User: The target is a DUF4404 family protein from Gammaproteobacteria: MWWRKCTNRSFIRPMPEKNLQQLINQLREEIAQLPESDHSARERLTTLVTDLEARLEAPDPQDHDTLVQNVRESIRHLEVEHPRTTGVLNHIMMTLSNMGI

The starting design is a 78-residue minibinder: MEPIEIVEERMQIVLARKEVLIEKIDNLRERIRRAEERGNEEKAERLRRRLEVLKERMRSLNEALWKLDDIRRALRRQ

Predicted structure:
């Protein structure tokens, strides 16, 4: 009996590909936790959030590749100083790529 | 197994390695801050050198991930 509950949960477990909006919300939380002295990082990430939200509202396949490259560039600039923010950006990049637009 | 599934599996492995490395970098930065607060410059310098090694590993993982993603995107266009 118990194995069927565990087996069903293992086979049917949600593969939560986090909704892109949810990941953007997490990125906003990471931006809020950045030190005030990191103006450049805040500005770059805030612009990225605006771009991501704009693309969600008006999907354009040509903009998709540009968004992926912008996320990669943000990771490159932030890689060590903001490791938790980089983690969120990696998930955003994977979600964008999984959408395949 | 389809080629795109092989690429996606490899991407997940690289992402998992990046997440572990992110945690190691975060821990190492905290240890550096504590060594500096205690005035232990020898330990702080040793840890900074290790941090540079982890930074280089992160850059290599990023390049690997982005190459795999480029391949995956090219496979989708077929």
């Amino acid at each position: 009996m118990w194995w069927r509950k565990c087996t069903n949960r293992s086979f049917i477990r949600p593969m939560p590909e986090k909704n892109l909006q949810q990941l953007i919300n997490q990125l906003r939380e990471e931006i809020a936790q950045l030190p005030e002295s990191d103006h450049s990082a805040r500005e770059r990430l805030t612009t990225l959030v605006t771009d991501l939200e704009a693309r969600l509202e008006a999907p354009d396949p040509q903009d998709h590749d540009t968004l992926v490259q912008n996320v990669r560039e943000s990771i490159r600039h932030l890689e060590v100083e903001h490791p938790r923010t980089t983690g969120v950006l990696n998930h955003i990049m994977m979600t964008l790529s999984n959408m395949g637009i | 197994m389809e080629p795109i599934e092989i690429v996606e599996e490899r991407m997940q492995i690289v992402l998992a390695r990046k997440e572990v490395l992110i945690e190691k970098i975060d821990n190492l930065r905290e240890r550096i801050r504590r060594a500096e607060e205690r005035g232990n410059e020898e330990k702080a310098e040793r840890l900074r050198r290790r941090l540079e090694v982890l930074k280089e590993r992160m850059r290599s993982l990023n390049e690997a991930l982005w190459k795999l993603d480029d391949i995956r995107r090219a496979l989708r266009r077929q």

Where do they meet?

Expert: On a largely helical surface of the target, between His64 and Ile101. Binder helix 1 follows the target from Val80 to Met94, while helix 2 lies across target Arg72, Arg76, Met93 and Ser97. Every structure and binding outcome here is computed, not measured.

User: With this design as the template, what does changing binder leucine 65 to valine do?

Expert: It is predicted to be neutral. Both side chains rest against target Met93 from helix 2, so a smaller hydrophobic group seems sufficient. The template keeps leucine.

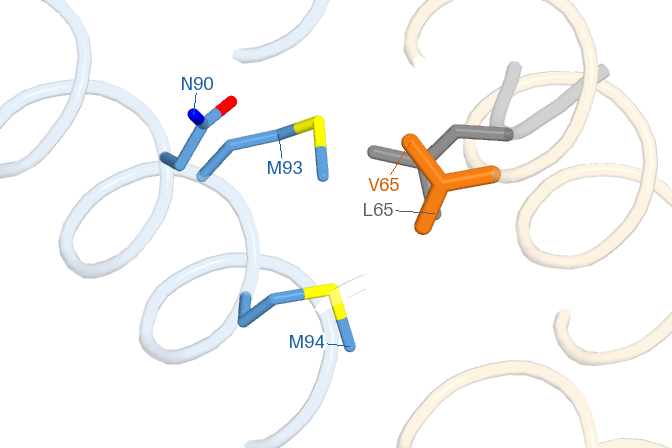
Leucine 65 to valine, with the old side chain gray, the new one orange, and target Asn90, Met93 and Met94 blue. Dashes in these pictures mark polar contacts in a single prediction; the discussion ignores those that don't recur across predictions.

User: What about arginine 29 to lysine with aspartate 70 to glycine?

Expert: That variant ranks lower. In the template, Arg29 on helix 1 hydrogen-bonds to the backbone of target Val80 and Glu81, and Asp70 forms a salt bridge with target Arg72. The variant cannot be placed reliably. Lysine has fewer hydrogen-bonding options, and glycine lacks charge and loosens helices, so either could be responsible.

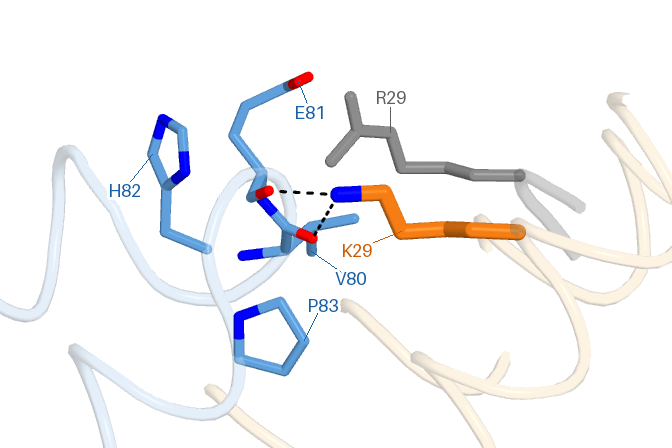
Arginine 29 to lysine, beside target Val80, Glu81 and Pro83.

User: And arginine 29 to alanine with aspartate 69 to alanine?

Expert: The pair is predicted to be deleterious, and its binding geometry is uncertain. Alanine can reproduce neither Arg29's hydrogen bonds nor binder Asp69's salt bridge to target Arg72 and hydrogen bond to target Ser97. The two effects cannot be separated.

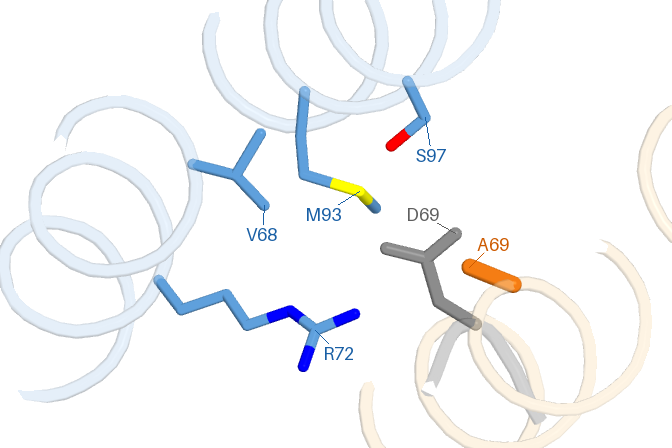
Aspartate 69 to alanine, near target Arg72 and Ser97.

User: How about tryptophan 66 to serine with arginine 72 to glutamine?

Expert: These are expected to reduce affinity greatly. The template's Trp66 nestles among target Arg72, Ile75, Arg76 and Met93, while binder Arg72 hydrogen-bonds to target Asn98. No dependable arrangement emerges for the variant. Little serine probably leaves that patch uncovered, though glutamine may contribute.

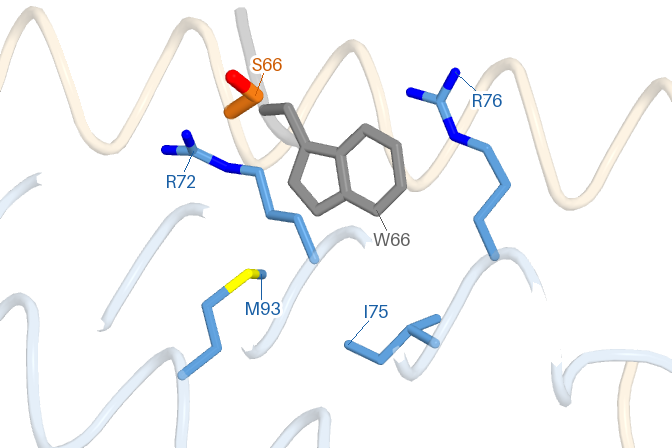
Tryptophan 66 to serine, among target Arg72, Ile75, Arg76 and Met93.

User: What of arginine 59 to aspartate with aspartate 69 to glutamate?

Expert: The variant ranks about level, so the template stands. Position 59 loses a glancing contact with target Glu79. Glu69 keeps the salt bridge to target Arg72 and trades the bond with target Ser97 for contact with Met93, suggesting that a longer acid also fits.

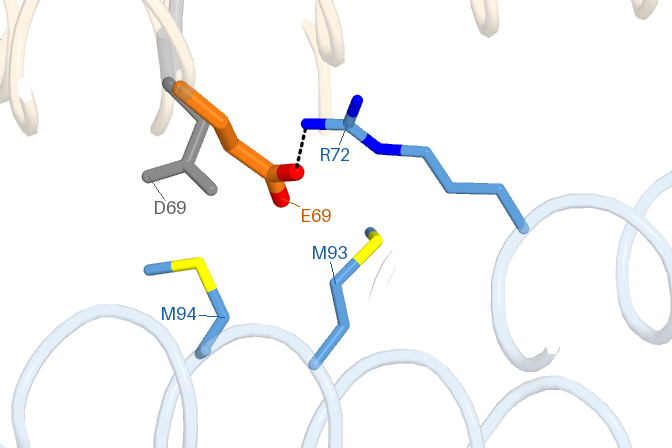
Aspartate 69 to glutamate, near target Arg72 and Met93, with the old binder laid onto the new pose.

User: And tryptophan 66 to phenylalanine?

Expert: It ranks far higher and becomes the template. Phe66 covers the same target residues and adds a backbone hydrogen bond with target Arg72. Elsewhere, binder Glu63 gains a salt bridge to target Arg76, and binder Lys18 a hydrogen bond to target Asn90. The smaller ring may let the helices settle more comfortably.

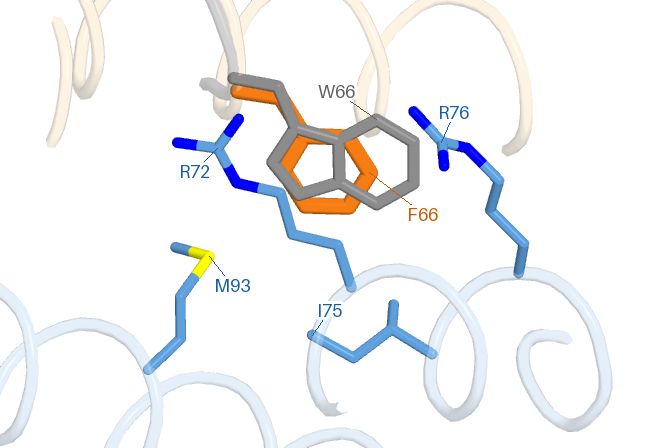
Tryptophan 66 to phenylalanine, among target Arg72, Ile75, Arg76 and Met93.

User: What happens with arginine 59 to histidine and arginine 72 to phenylalanine?

Expert: Predicted binding is about unchanged, and neither is kept. His59 drops the salt bridge that Arg59 makes with target Glu79 in this template. Binder Phe72 replaces a hydrogen bond to target Asn98 with packing against Ser97 and Asn98, which may offset the polar losses.

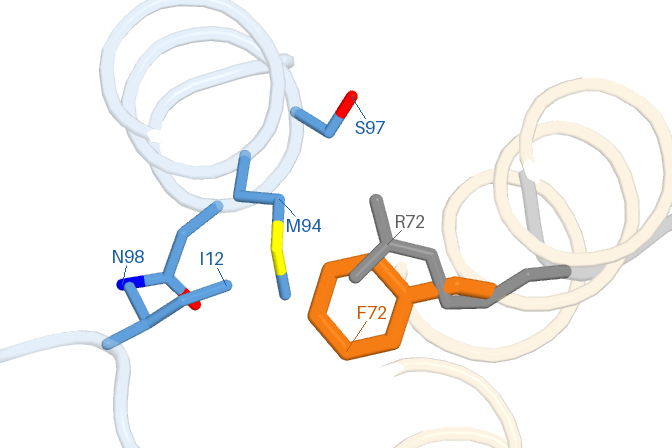
Binder arginine 72 to phenylalanine, beside target Ser97 and Asn98.

User: How does lysine 18 to tyrosine with aspartate 69 to histidine fare?

Expert: It is inferior by the score. Tyr18 lies against target Thr86 and Asn90 without lysine's hydrogen bond. His69 still bonds to target Ser97 and meets Met93 and Met94, but loses the salt bridge to target Arg72. Those losses may outweigh the new contacts, including some further along helix 1.

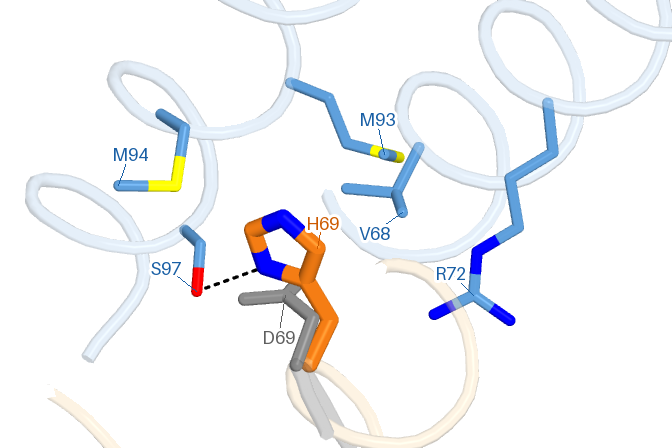
Aspartate 69 to histidine, near target Arg72, Met93, Met94 and Ser97.

User: And glutamate 63 to glutamine?

Expert: This substitution is predicted to diminish binding. Glutamine is similar in size but uncharged, and the salt bridge to target Arg76 disappears, as does binder Lys18's bond to target Asn90. Negative charge here appears useful in this template.

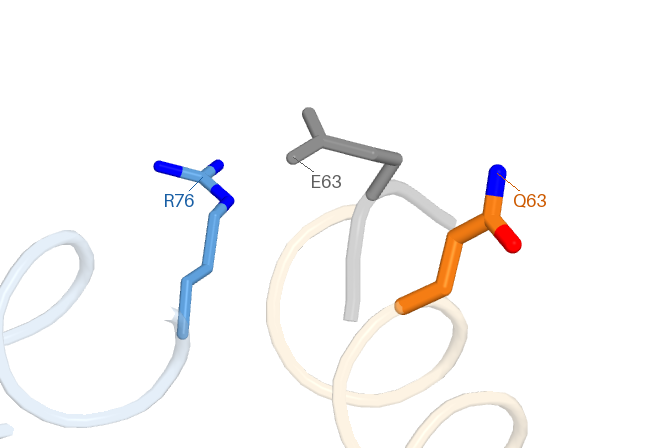
Glutamate 63 to glutamine, with target Arg76.

User: What about glutamate 63 to lysine with phenylalanine 66 to leucine?

Expert: The combination ranks lower. Lys63 cannot pair with the likewise positive target Arg76. Leu66 still meets target Arg72 and Arg76 but loses Ile75 and Met93, perhaps because it lacks a broad ring. The binder also shifts, and neither substitution can be blamed alone.

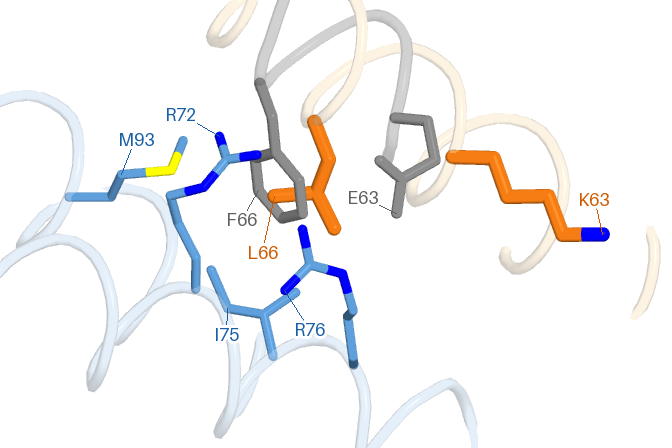
Phenylalanine 66 to leucine and glutamate 63 to lysine, with target Arg72, Ile75, Arg76 and Met93.

User: What does glutamine 12 to aspartate do?

Expert: It is predicted to be neutral and is not adopted. Gln12, on helix 1, has no persistent partner, whereas Asp12 hydrogen-bonds to target Ser10 and the backbone of Phe11 and Ile12, outside the main site. The added contacts do not explain the unchanged ranking.

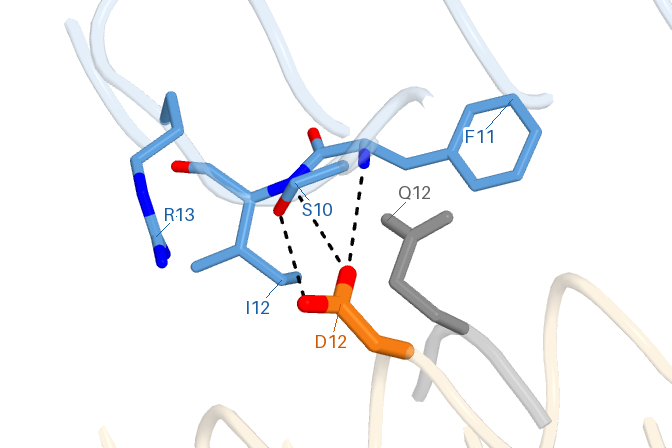
Glutamine 12 to aspartate, near target Ser10, Phe11 and Ile12.

User: And aspartate 26 to isoleucine with lysine 55 to glutamine?

Expert: Together they are expected to enhance affinity, and both enter the template. On helix 1, Asp26 only grazes target Pro83, while Ile26 sits against Pro83 and Arg84. On helix 2, Gln55 brushes target Glu79 and Val80, where lysine leaned on Val80. Isoleucine plausibly suits the proline ring and arginine's hydrocarbon stem, but its effect is not isolated.

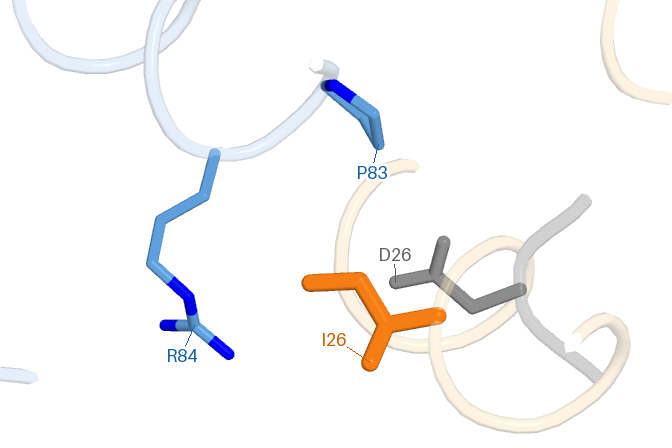
Aspartate 26 to isoleucine, beside target Pro83 and Arg84.

User: How about phenylalanine 66 to tyrosine with arginine 76 to serine?

Expert: This variant is superior by the score and becomes the template. Tyr66 retains target Arg72, Arg76 and Met93, though the Ile75 contact, the backbone hydrogen bond and binder Glu63's salt bridge go. Ser76 exchanges a bond to target Ser97's backbone for contact with Ile101. Binder Arg72 and Arg73 now both bond to target Ser97, so this end of helix 2 may fit better. Credit belongs to the pair.

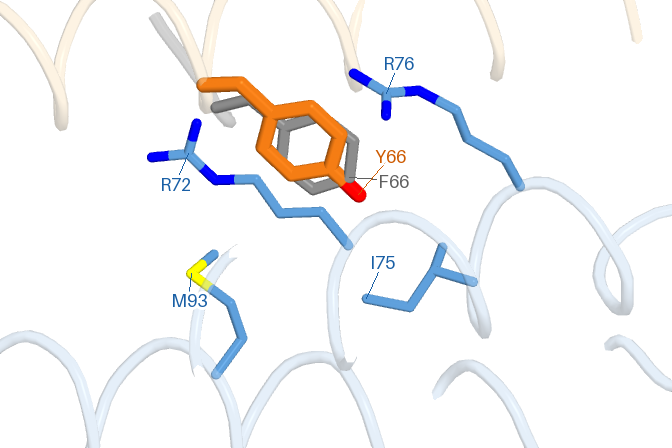
Phenylalanine 66 to tyrosine, among target Arg72, Ile75, Arg76 and Met93.

User: What of binder arginine 72 to leucine?

Expert: It is predicted to be deleterious. Arginine hydrogen-bonds to target Ser97 and Asn98 and reaches Ile101; leucine merely rests against the first two. Since phenylalanine is tolerated in an earlier paired variant, size or surroundings may matter as well as hydrogen bonding.

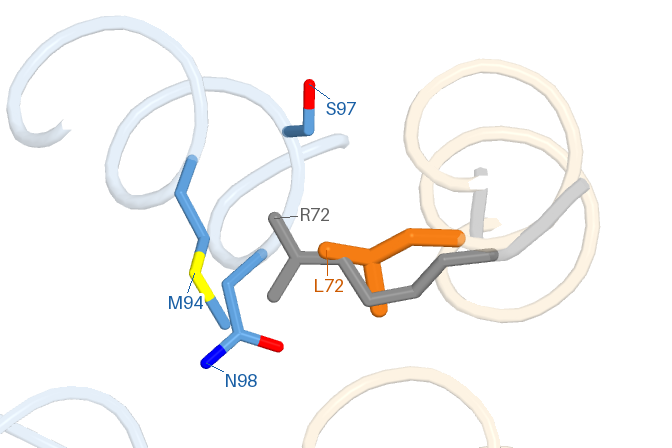
Binder arginine 72 to leucine, near target Ser97 and Asn98, with the old binder laid onto the new pose.

User: And arginine 73 to leucine?

Expert: The ranking hardly moves, and arginine stays. Leu73 gives up a salt bridge to target Asp65 and a hydrogen bond to Ser97, only skimming target Gly100 and Ile101. Binder Lys18 and Glu63 regain their polar contacts, possibly compensating.

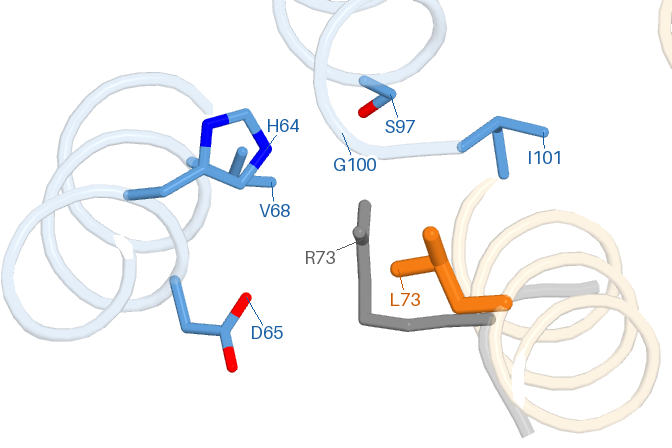
Arginine 73 to leucine, with target Asp65, Ser97, Gly100 and Ile101.

User: What happens with leucine 15 to proline and lysine 18 to glycine?

Expert: They are predicted to diminish binding sharply. Leu15 lies against target Asn90 and Met94, and Lys18 lightly meets Asn90; neither replacement holds a contact. Proline interrupts helical hydrogen bonding and glycine adds flexibility, so helix 1 itself may also suffer.

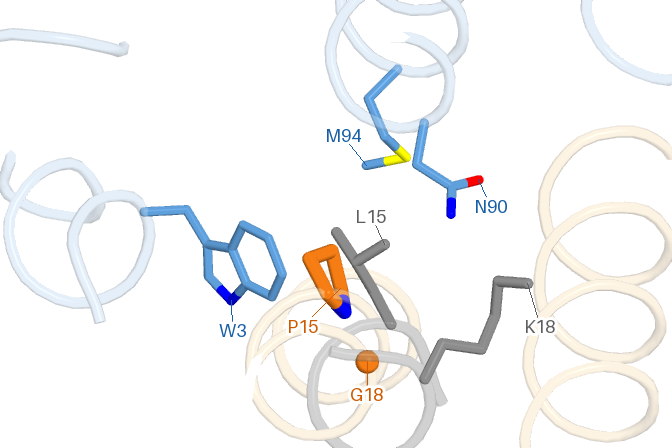
Leucine 15 to proline and lysine 18 to glycine, near target Asn90 and Met94.

User: How does arginine 77 to lysine fare?

Expert: It is predicted to be neutral, leaving the template as it is. Arg77 forms a salt bridge with target Asp65 that lysine does not maintain, suggesting that this pairing at the tip of helix 2 adds little.

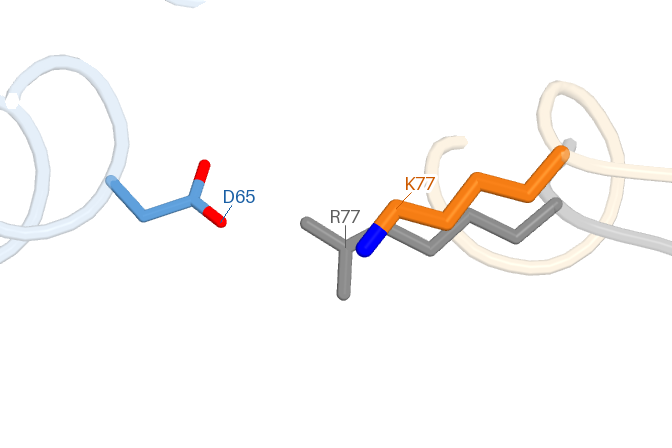
Arginine 77 to lysine, with target Asp65.

User: And tyrosine 66 to aspartate with serine 76 to threonine?

Expert: That variant ranks far lower, with no trustworthy placement on the target. In the template, Tyr66 covers target Arg72, Arg76 and Met93, and Ser76 meets target Ile101. Losing the ring seems the likelier cause, even with arginines nearby to attract aspartate, but threonine is not tested alone.

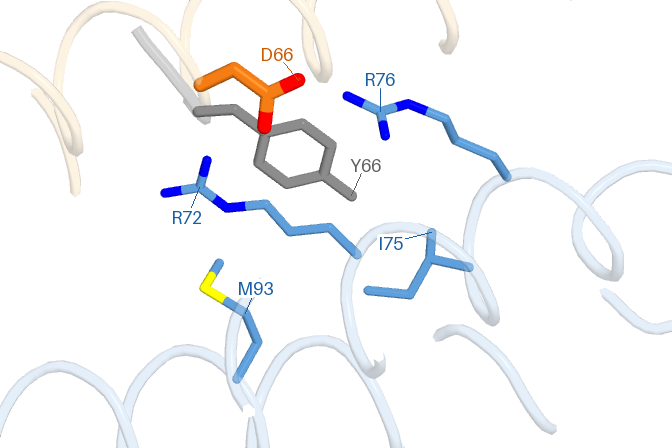
Tyrosine 66 to aspartate, near target Arg72, Arg76 and Met93, with the variant laid onto the earlier design's pose.

User: Which design ranks highest overall?

Expert: The current template: MEPIEIVEERMQIVLARKEVLIEKIINLRERIRRAEERGNEEKAERLRRRLEVLQERMRSLNEALYKLDDIRRALSRQ

It carries aspartate 26 to isoleucine, lysine 55 to glutamine, tryptophan 66 to tyrosine by way of phenylalanine, and arginine 76 to serine. It ranks far higher than the start, and its interface is predicted with confidence.

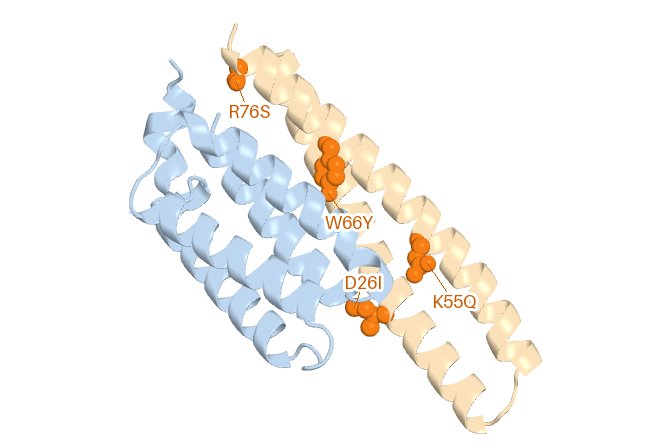
The final complex, with the target pale blue, the binder pale orange and side chains that differ from the start as orange spheres.

User: So what does this target want from a binder?

Expert: On helix 2, the predictions favor a single aromatic ring at position 66, phenylalanine or tyrosine, against target Met93, Arg72 and Arg76. Around it they favor acids facing those arginines: aspartate or glutamate at 69, Asp70 and Glu63, although only Glu63 is tested alone and its bridge comes and goes. Binder Arg72 is preferred over leucine beside target Ser97 and Asn98, and Ser76 beside target Ile101 is favored together with Tyr66.

On helix 1, they favor hydrophobic Leu15 against target Met94 and Ile26 against target Pro83, with Arg29 reaching the target backbone at Val80, all inferred from paired substitutions. Binder positions 12, 59, 65, 73 and 77 tolerate the replacements tried. The predictions disfavor variants that remove the ring at 66, strip the acids around it, or put proline and glycine into the contact face of helix 1.